The binder covered a patch on a thioredoxin domain-containing protein from Mortierellaceae, where helices run alongside strands and their connecting loops. Nonpolar side chains made up much of this surface, with charged and polar ones among them.

Target sequence: MVRDIKSLTEFQTLIASGRKIVVHFQKSLAEPCLRFVPKFEAFSQDHEGIEFVAVDIELLPEVARGAGIEAIPTVMAYDGKRVVHWHVGGGVDDLQYLIERFD

Starting design, a 72-residue minibinder: QAFNTGLGFLSIKQQQLFYEVAREMGVSEKSSDIVFDAFMEKKKPIDTEEEFIEAVRAEVREVRKEGKIPSQ

In silico complex, binder last:
Amino acid sequence: MVRDIKSLTEFQTLIASGRKIVVHFQKSLAEPCLRFVPKFEAFSQDHEGIEFVAVDIELLPEVARGAGIEAIPTVMAYDGKRVVHWHVGGGVDDLQYLIERFD
Amino acid sequence: QAFNTGLGFLSIKQQQLFYEVAREMGVSEKSSDIVFDAFMEKKKPIDTEEEFIEAVRAEVREVRKEGKIPSQ
Repeated sequence: MVRDIKSLTEFQTLIASGRKIVVHFQKSLAEPCLRFVPKFEAFSQDHEGIEFVAVDIELLPEVARGAGIEAIPTVMAYDGKRVVHWHVGGGVDDLQYLIERFD
Repeated sequence: QAFNTGLGFLSIKQQQLFYEVAREMGVSEKSSDIVFDAFMEKKKPIDTEEEFIEAVRAEVREVRKEGKIPSQ
């Protein structure tokens, strides 16, 4: 299941938790993001132990700025407070590579 | 552009700079993770890249002084 982040505080608390997190930085009306959302959701259901979340960069611009987001869709993997991998674009092969970086 | 304002997470660019500075000070990748954790716990607002570099250097020195990573 993909959790929609609703505030900067919610994102900060999640990052501080020390969990493995995969973030989809998105824009709700953008076609590439709309096509990627169901793929991201399906992928999330096969990977327990990883928190999959979505951040709408228009609703949470301070999160996007703090993370240095310059393009959408962007996917970032956090292991604790560290970014361990990231990519621009919504490919499932890229998602598989990204979660393998947690090891 | 303003540097990190104490949000509790870094941009990719800021994180890369952190590890670059630690490496230049002779800190191993493994030890750099320890320094990174200590650095992030402080949640200190930092206005400029120059101040960020100096804060990272200060953290490396402090963590070494505390014996949490090798001095060399």

The binder's N-terminal loop lay against the target's helical residues, including Leu8, Phe11, Val63, Gly66 and Ala67. Its first helix reached the target's strand residues Met76, Arg82, Val83 and Trp86, and its second faced the target's Lys81 and Arg82. All structures and binding outcomes here are a model's in silico predictions, not measurements. Every mutation was made in the binder, and each variant was compared with the baseline, the best design up to that point.

Ile12Val, in the first helix, left predicted affinity about level. Isoleucine had rested on the target's Met76, Val83 and Trp86, and valine, one carbon shorter, kept Val83 and Trp86 but lost Met76. The smaller branched side chain apparently covered enough of this nonpolar patch, but the baseline kept isoleucine.

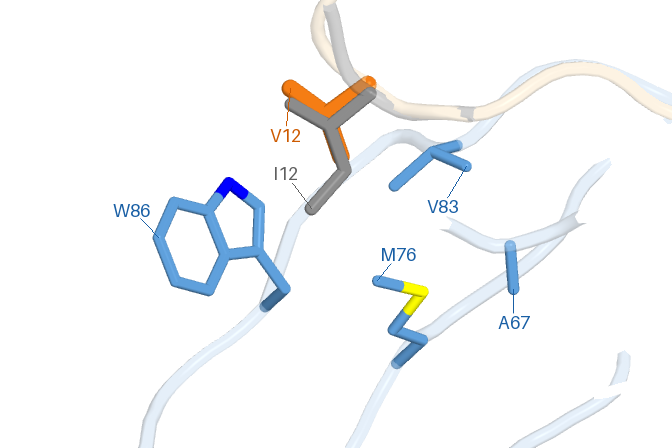
Ile12Val beside the target's Ala67, Met76, Val83 and Trp86, with the old side chain in gray, the new one in orange and target residues in blue. Throughout, dashed lines are the polar contacts of just the one model drawn; the text goes by what most predictions agree on, which may be fewer bonds.

Leu7Tyr, Phe9Trp and Leu10Ile, made together in the N-terminal loop, underperformed in silico. Tyr7 kept leucine's contact with the target's Leu8 and its backbone hydrogen bond to Gln12, and added packing on Gln12 and Glu62. Trp9 retained phenylalanine's partners on the target (Leu8, Phe11, Val63, Gly66 and Ala67), also reached Gln12, Ile15 and Tyr78, and hydrogen-bonded to the Val63 backbone. Ile10 and the binder's Ala2 gained backbone hydrogen bonds to the target's Tyr78 and Arg65, respectively. These added contacts did not explain the decline, and no single mutation could be blamed. The set was dropped.

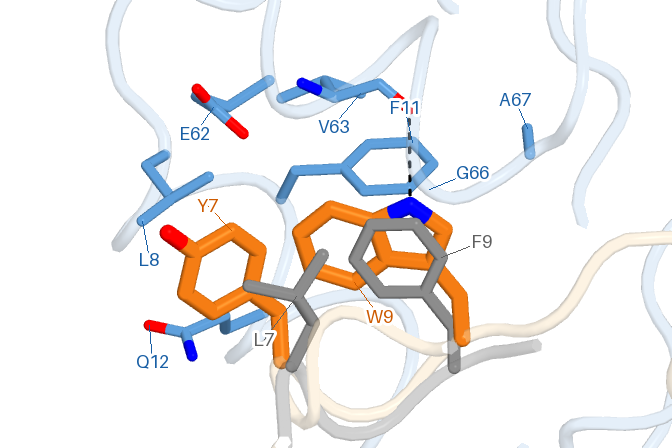
Phe9Trp and Leu7Tyr with the target's Leu8, Phe11, Gln12, Glu62, Val63, Gly66 and Ala67.

With Phe9Tyr, predicted affinity was essentially unchanged. The ring still lay on the target's Phe11, Gly66 and Ala67, but it gave up packing on Leu8 and Val63 while forming a hydrogen bond to the Val63 backbone. That bond may have offset the lost nonpolar contact. Phenylalanine stayed.

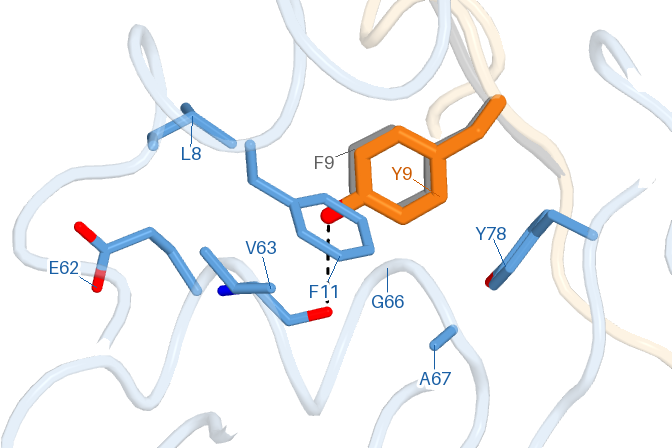
Phe9Tyr among the target's Leu8, Phe11, Val63, Gly66 and Ala67.

Asp33Asn, in the second helix, raised predicted affinity. Aspartate had packed on the target's Arg82 and engaged it through a salt bridge and a backbone hydrogen bond. Asparagine, similar in size but neutral, still packed on and hydrogen-bonded to the arginine, without the salt bridge. The contacts alone did not explain the gain. The binder's Asp37 had also paired with Arg82 in the starting design, so another negative charge there may have been redundant. This variant became the baseline.

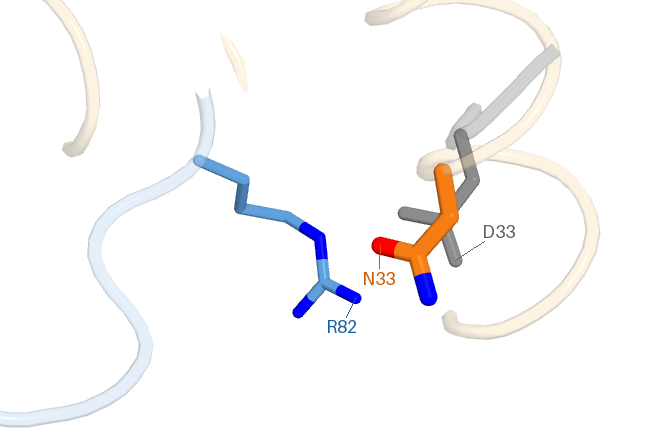
Asp33Asn next to the target's Arg82.

Leu10Phe underperformed the new baseline in silico. Leucine had only grazed the target's Gly66 and Ala67, and phenylalanine did little more, brushing those residues along with Tyr78 and Val83. Elsewhere, the binder's Met40 lost its packing on the target's Lys81. The larger ring found no firm seat and may have shifted the binder, so leucine was retained.

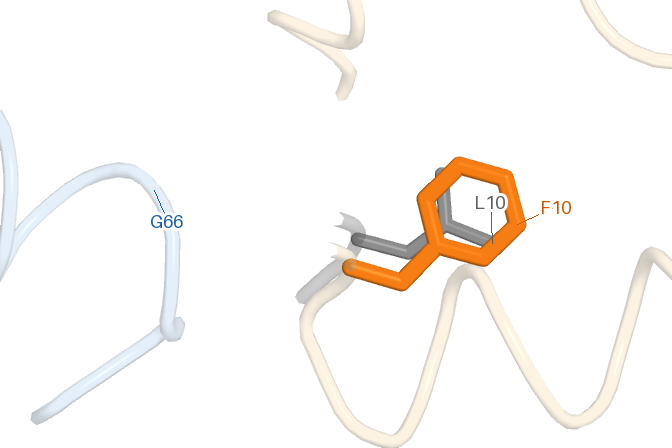
Leu10Phe near the target's Gly66.

Predicted affinity fell sharply with Phe9Lys. Phenylalanine had sat among the target's Leu8, Phe11, Val63, Gly66 and Ala67, whereas the lysine variant could not be placed on the target with confidence. A flexible, charged side chain was probably a poor substitute for a ring in so nonpolar a pocket. The baseline stood.

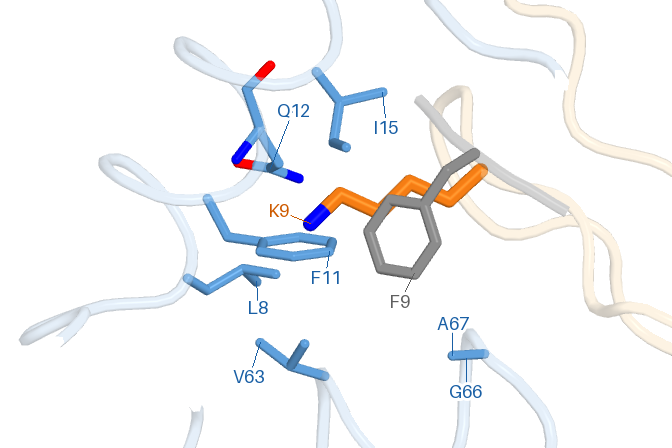
Phe9Lys laid onto the earlier design's pose, with the target's Leu8, Phe11, Val63, Gly66 and Ala67.

Ile12Val, now on the Asn33 background, performed on a par with the baseline in silico. This time valine held on to the target's Met76 and Trp86 and let go of Val83. Across both backgrounds, Trp86 was the constant partner, and the patch seemed to tolerate slightly less coverage. The mutation was not carried forward.

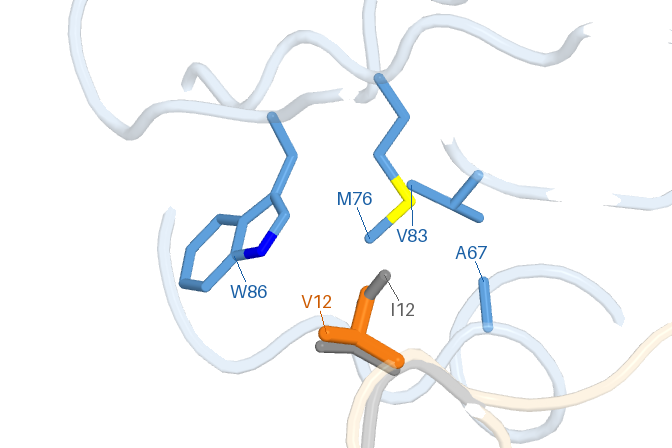
Ile12Val with the target's Ala67, Met76, Val83 and Trp86.

Lys44Leu, in a loop beyond the second helix, made little difference to predicted affinity. Neither side chain had any lasting contact with the target, which probably explains why trading a charge for a hydrophobic group mattered so little. Lysine remained.

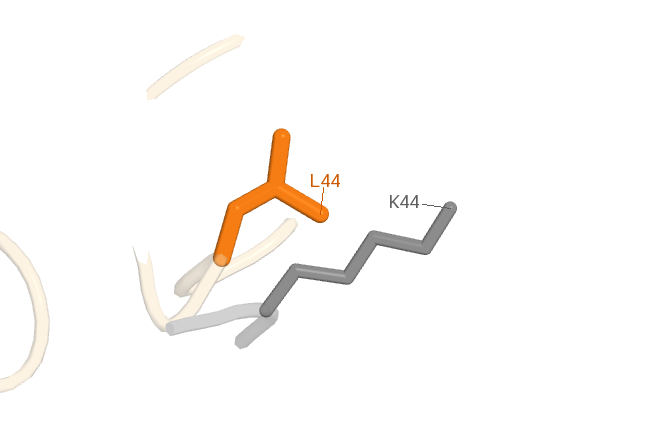
Lys44Leu, with no target residue close enough to be drawn.

Gly8Asp, in the N-terminal loop, outperformed the baseline in silico. Glycine had made only glancing contact with the target's Ile15 and Lys81. Aspartate packed on the target's Gln12 and made backbone hydrogen bonds to Gln12 and Lys81. The binder's Phe9 also extended its packing to the target's Gln12 and Ile15, although Leu7 lost its backbone hydrogen bond to Gln12. Replacing a flexible glycine may have steadied the loop and seated the neighboring ring more fully. Asp8 joined Asn33 in the baseline.

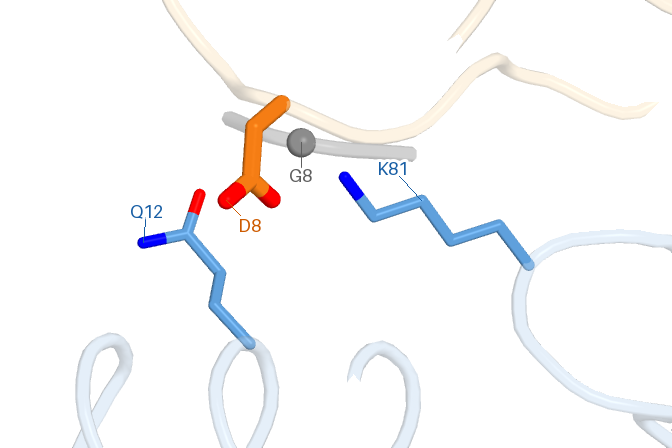
Gly8Asp with the target's Gln12 and Lys81.

When Gln1Ser and Asn4Tyr near the N terminus were combined with Lys43Ile in the loop after the second helix, predicted affinity rose. None of these positions touched the target consistently, before or after. Elsewhere, the binder's Leu7 regained its backbone hydrogen bond to the target's Gln12 and Ser11 picked up packing on Ala67, while Asp8 lost its contacts with Gln12. The benefit was presumably indirect and could not be assigned to any one mutation. All three were carried forward.

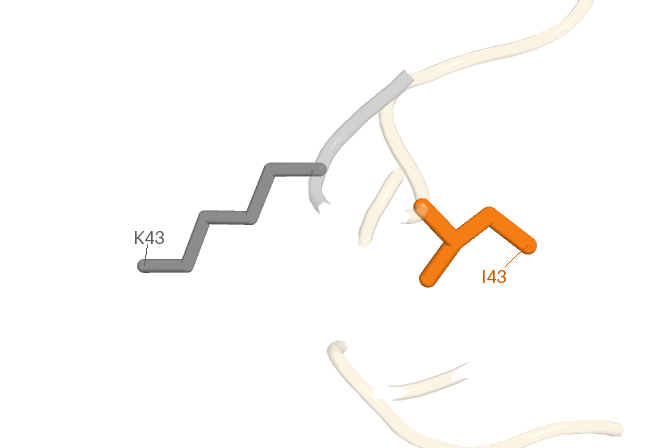
Lys43Ile, with no target residue near enough to be shown.

Ser11Val, just before the first helix, underperformed by a wide margin in silico. Serine had packed on the target's Ala67 and made a backbone-to-backbone hydrogen bond with Gly66. With valine, the model found no reliable binding pose. That bond requires the two main chains to come close, and a branched side chain may have crowded the approach or altered the loop's shape. Serine was kept.

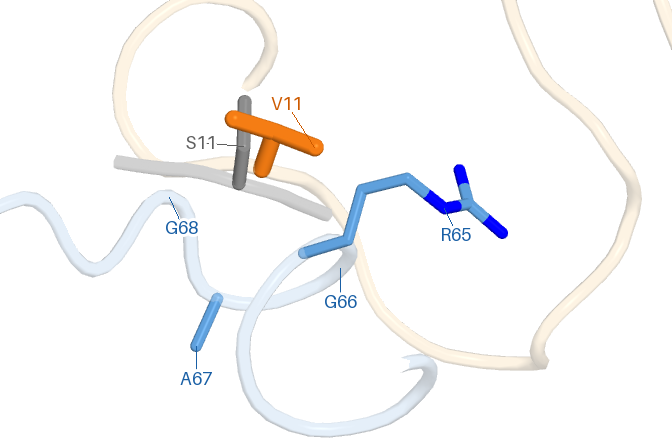
Ser11Val beside the target's Arg65, Gly66, Ala67 and Gly68.

Phe9Glu caused a steep fall in predicted affinity. The baseline's ring contacted the target's Leu8, Phe11, Gln12, Ile15, Val63, Gly66 and Ala67, while the glutamate variant had no dependable placement. Since lysine had fared similarly, the likely problem was losing the ring and putting a charge of either sign in a nonpolar pocket. The variant was discarded.

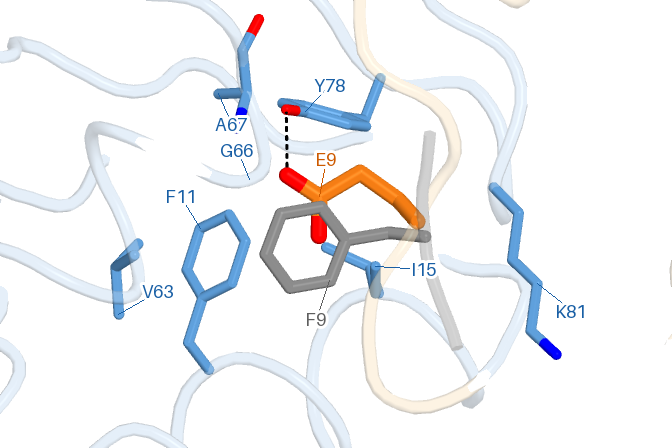
Phe9Glu with the target's Phe11, Ile15, Val63, Gly66 and Ala67.

Phe9Tyr, made on the updated baseline, held predicted affinity roughly steady. Tyrosine kept the ring's contacts with the target's Phe11, Gln12, Ile15, Gly66 and Ala67, and again exchanged packing on Leu8 and Val63 for a hydrogen bond to the Val63 backbone. The pocket appeared to accept a polar group attached to a ring if it had a partner. Phenylalanine was left in place.

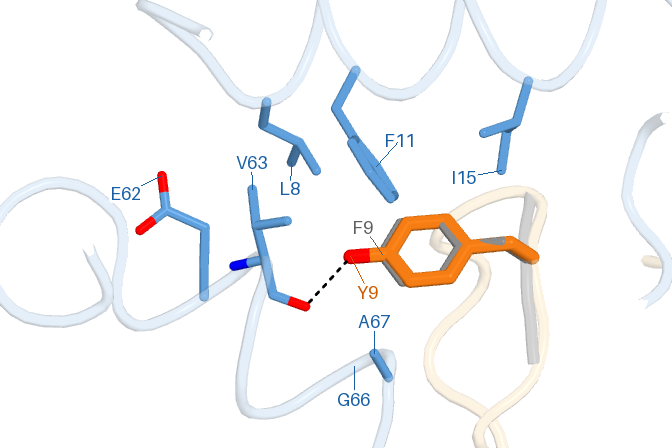
Phe9Tyr with the target's Leu8, Phe11, Ile15, Val63, Gly66 and Ala67.

Predicted affinity fell with Leu10Ala. Both side chains merely skimmed the target's Gly66 and Ala67, so the contacts offered no explanation. With a larger and a smaller replacement each having underperformed, leucine may have suited the binder's own packing or the shape of its loop. It stayed in the baseline.

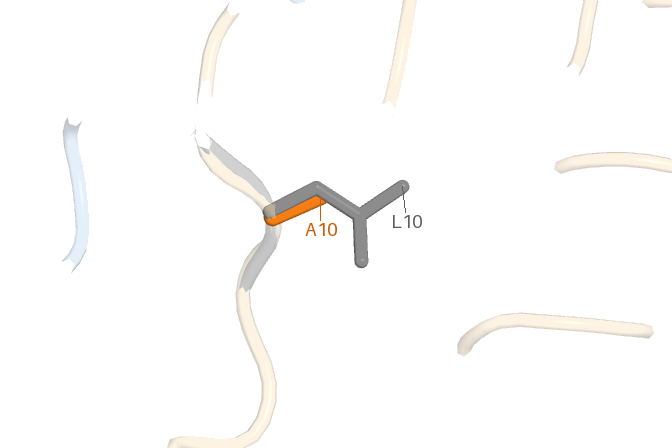
Leu10Ala, shown without target residues because none lies close enough.

Ile12Glu, Gln15Glu and Gln16Glu, introduced together in the first helix, lowered predicted affinity greatly. In the baseline, Ile12 packed on the target's Met76 and Trp86 and shared a backbone hydrogen bond with Ala67. Gln15 lay against the target's Val83 and hydrogen-bonded to its backbone, while Gln16 had no stable partner. The variant yielded no trustworthy pose. Charge on the nonpolar patch, loss of the glutamine's hydrogen-bond donor and repulsion among the glutamates were all plausible causes, and they could not be separated. None of these mutations was kept.

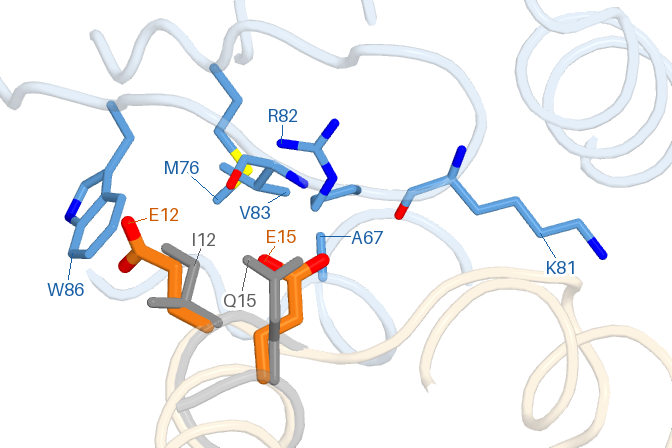
Ile12Glu and Gln15Glu laid onto the earlier design's pose, with the target's Ala67, Met76, Val83 and Trp86.

Phe36Gln, in the second helix, fell far short of the baseline in silico. Phenylalanine had packed on the target's Lys81 and Arg82, whose long side chains can offer a ring both hydrocarbon surface and a favorable positive charge. Glutamine scarcely reached Arg82. The binder's Phe9 also lost packing on the target's Leu8 and Val63, suggesting that Phe36 helped position the wider interface. A new salt bridge from Asp8 to the target's Lys81 and a backbone hydrogen bond from Asn33 to Arg82 did not make up the loss, and the baseline was unchanged.

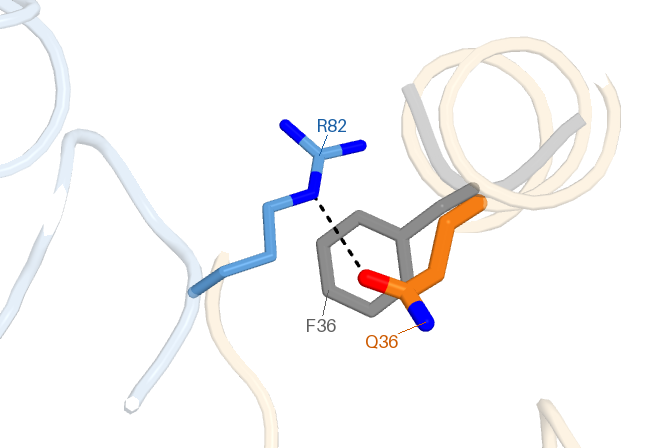
Phe36Gln near the target's Arg82, with the old binder laid onto the new pose.

With Leu7Val, Asp8Glu and Phe36Asp together, predicted affinity dropped heavily. Leu7 had packed on the target's Leu8 and made a backbone hydrogen bond to Gln12, Asp8 had made one to Lys81, and Phe36 had rested on Lys81 and Arg82. The model could not settle on a bound arrangement for the variant. Given Phe36Gln, removing the ring was a plausible contributor, though the loop mutations may also have mattered. The set was not adopted.

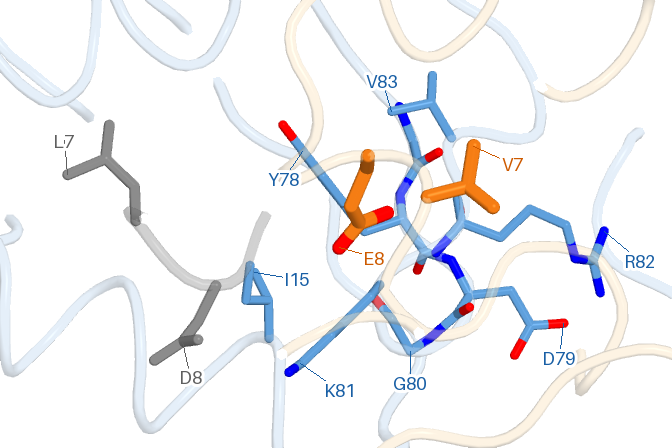
Asp8Glu and Leu7Val laid onto the earlier design's pose, with the target's Ile15, Tyr78, Lys81, Arg82 and Val83.

The best design overall carried Gln1Ser, Asn4Tyr, Gly8Asp, Asp33Asn and Lys43Ile. It far outperformed the starting design in silico, and its interface was modelled with confidence.

Final design: SAFYTGLDFLSIKQQQLFYEVAREMGVSEKSSNIVFDAFMEKIKPIDTEEEFIEAVRAEVREVRKEGKIPSQ

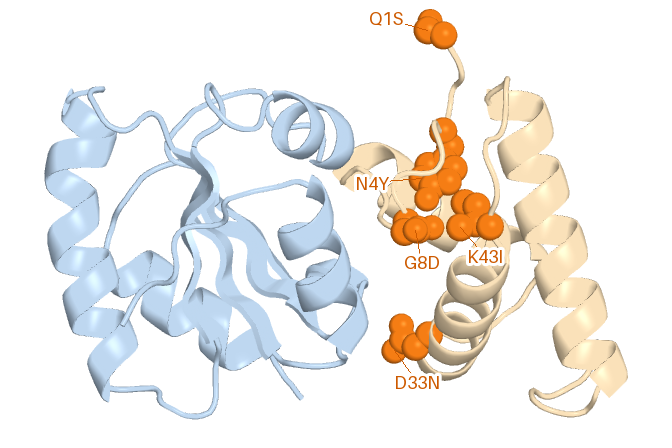
The whole final complex, with the target in pale blue, the binder in pale orange and side chains that differ from the start as orange spheres.

Against this target, the predictions favored aromatic side chains at two binder positions: phenylalanine or tyrosine at 9, in the pocket around the target's Phe11, Val63, Gly66 and Ala67, and phenylalanine at 36, against Lys81 and Arg82. They also favored a small serine at 11, where the backbone met the target's Gly66, and isoleucine or valine at 12, on the patch around Trp86. Aspartate was preferred to glycine at 8, neutral asparagine to aspartate at 33, and leucine to phenylalanine or alanine at 10. In the final model, the binder's Leu7 on the target's Leu8, Lys13 paired with Glu70, Gln15 on Val83, Tyr19 on Arg82 and Met40 on Lys81 completed the interface, though none was varied alone. The changes to avoid, as predicted, were a charge at 9, valine at 11, loss of the ring at 36 and a cluster of glutamates on the first helix.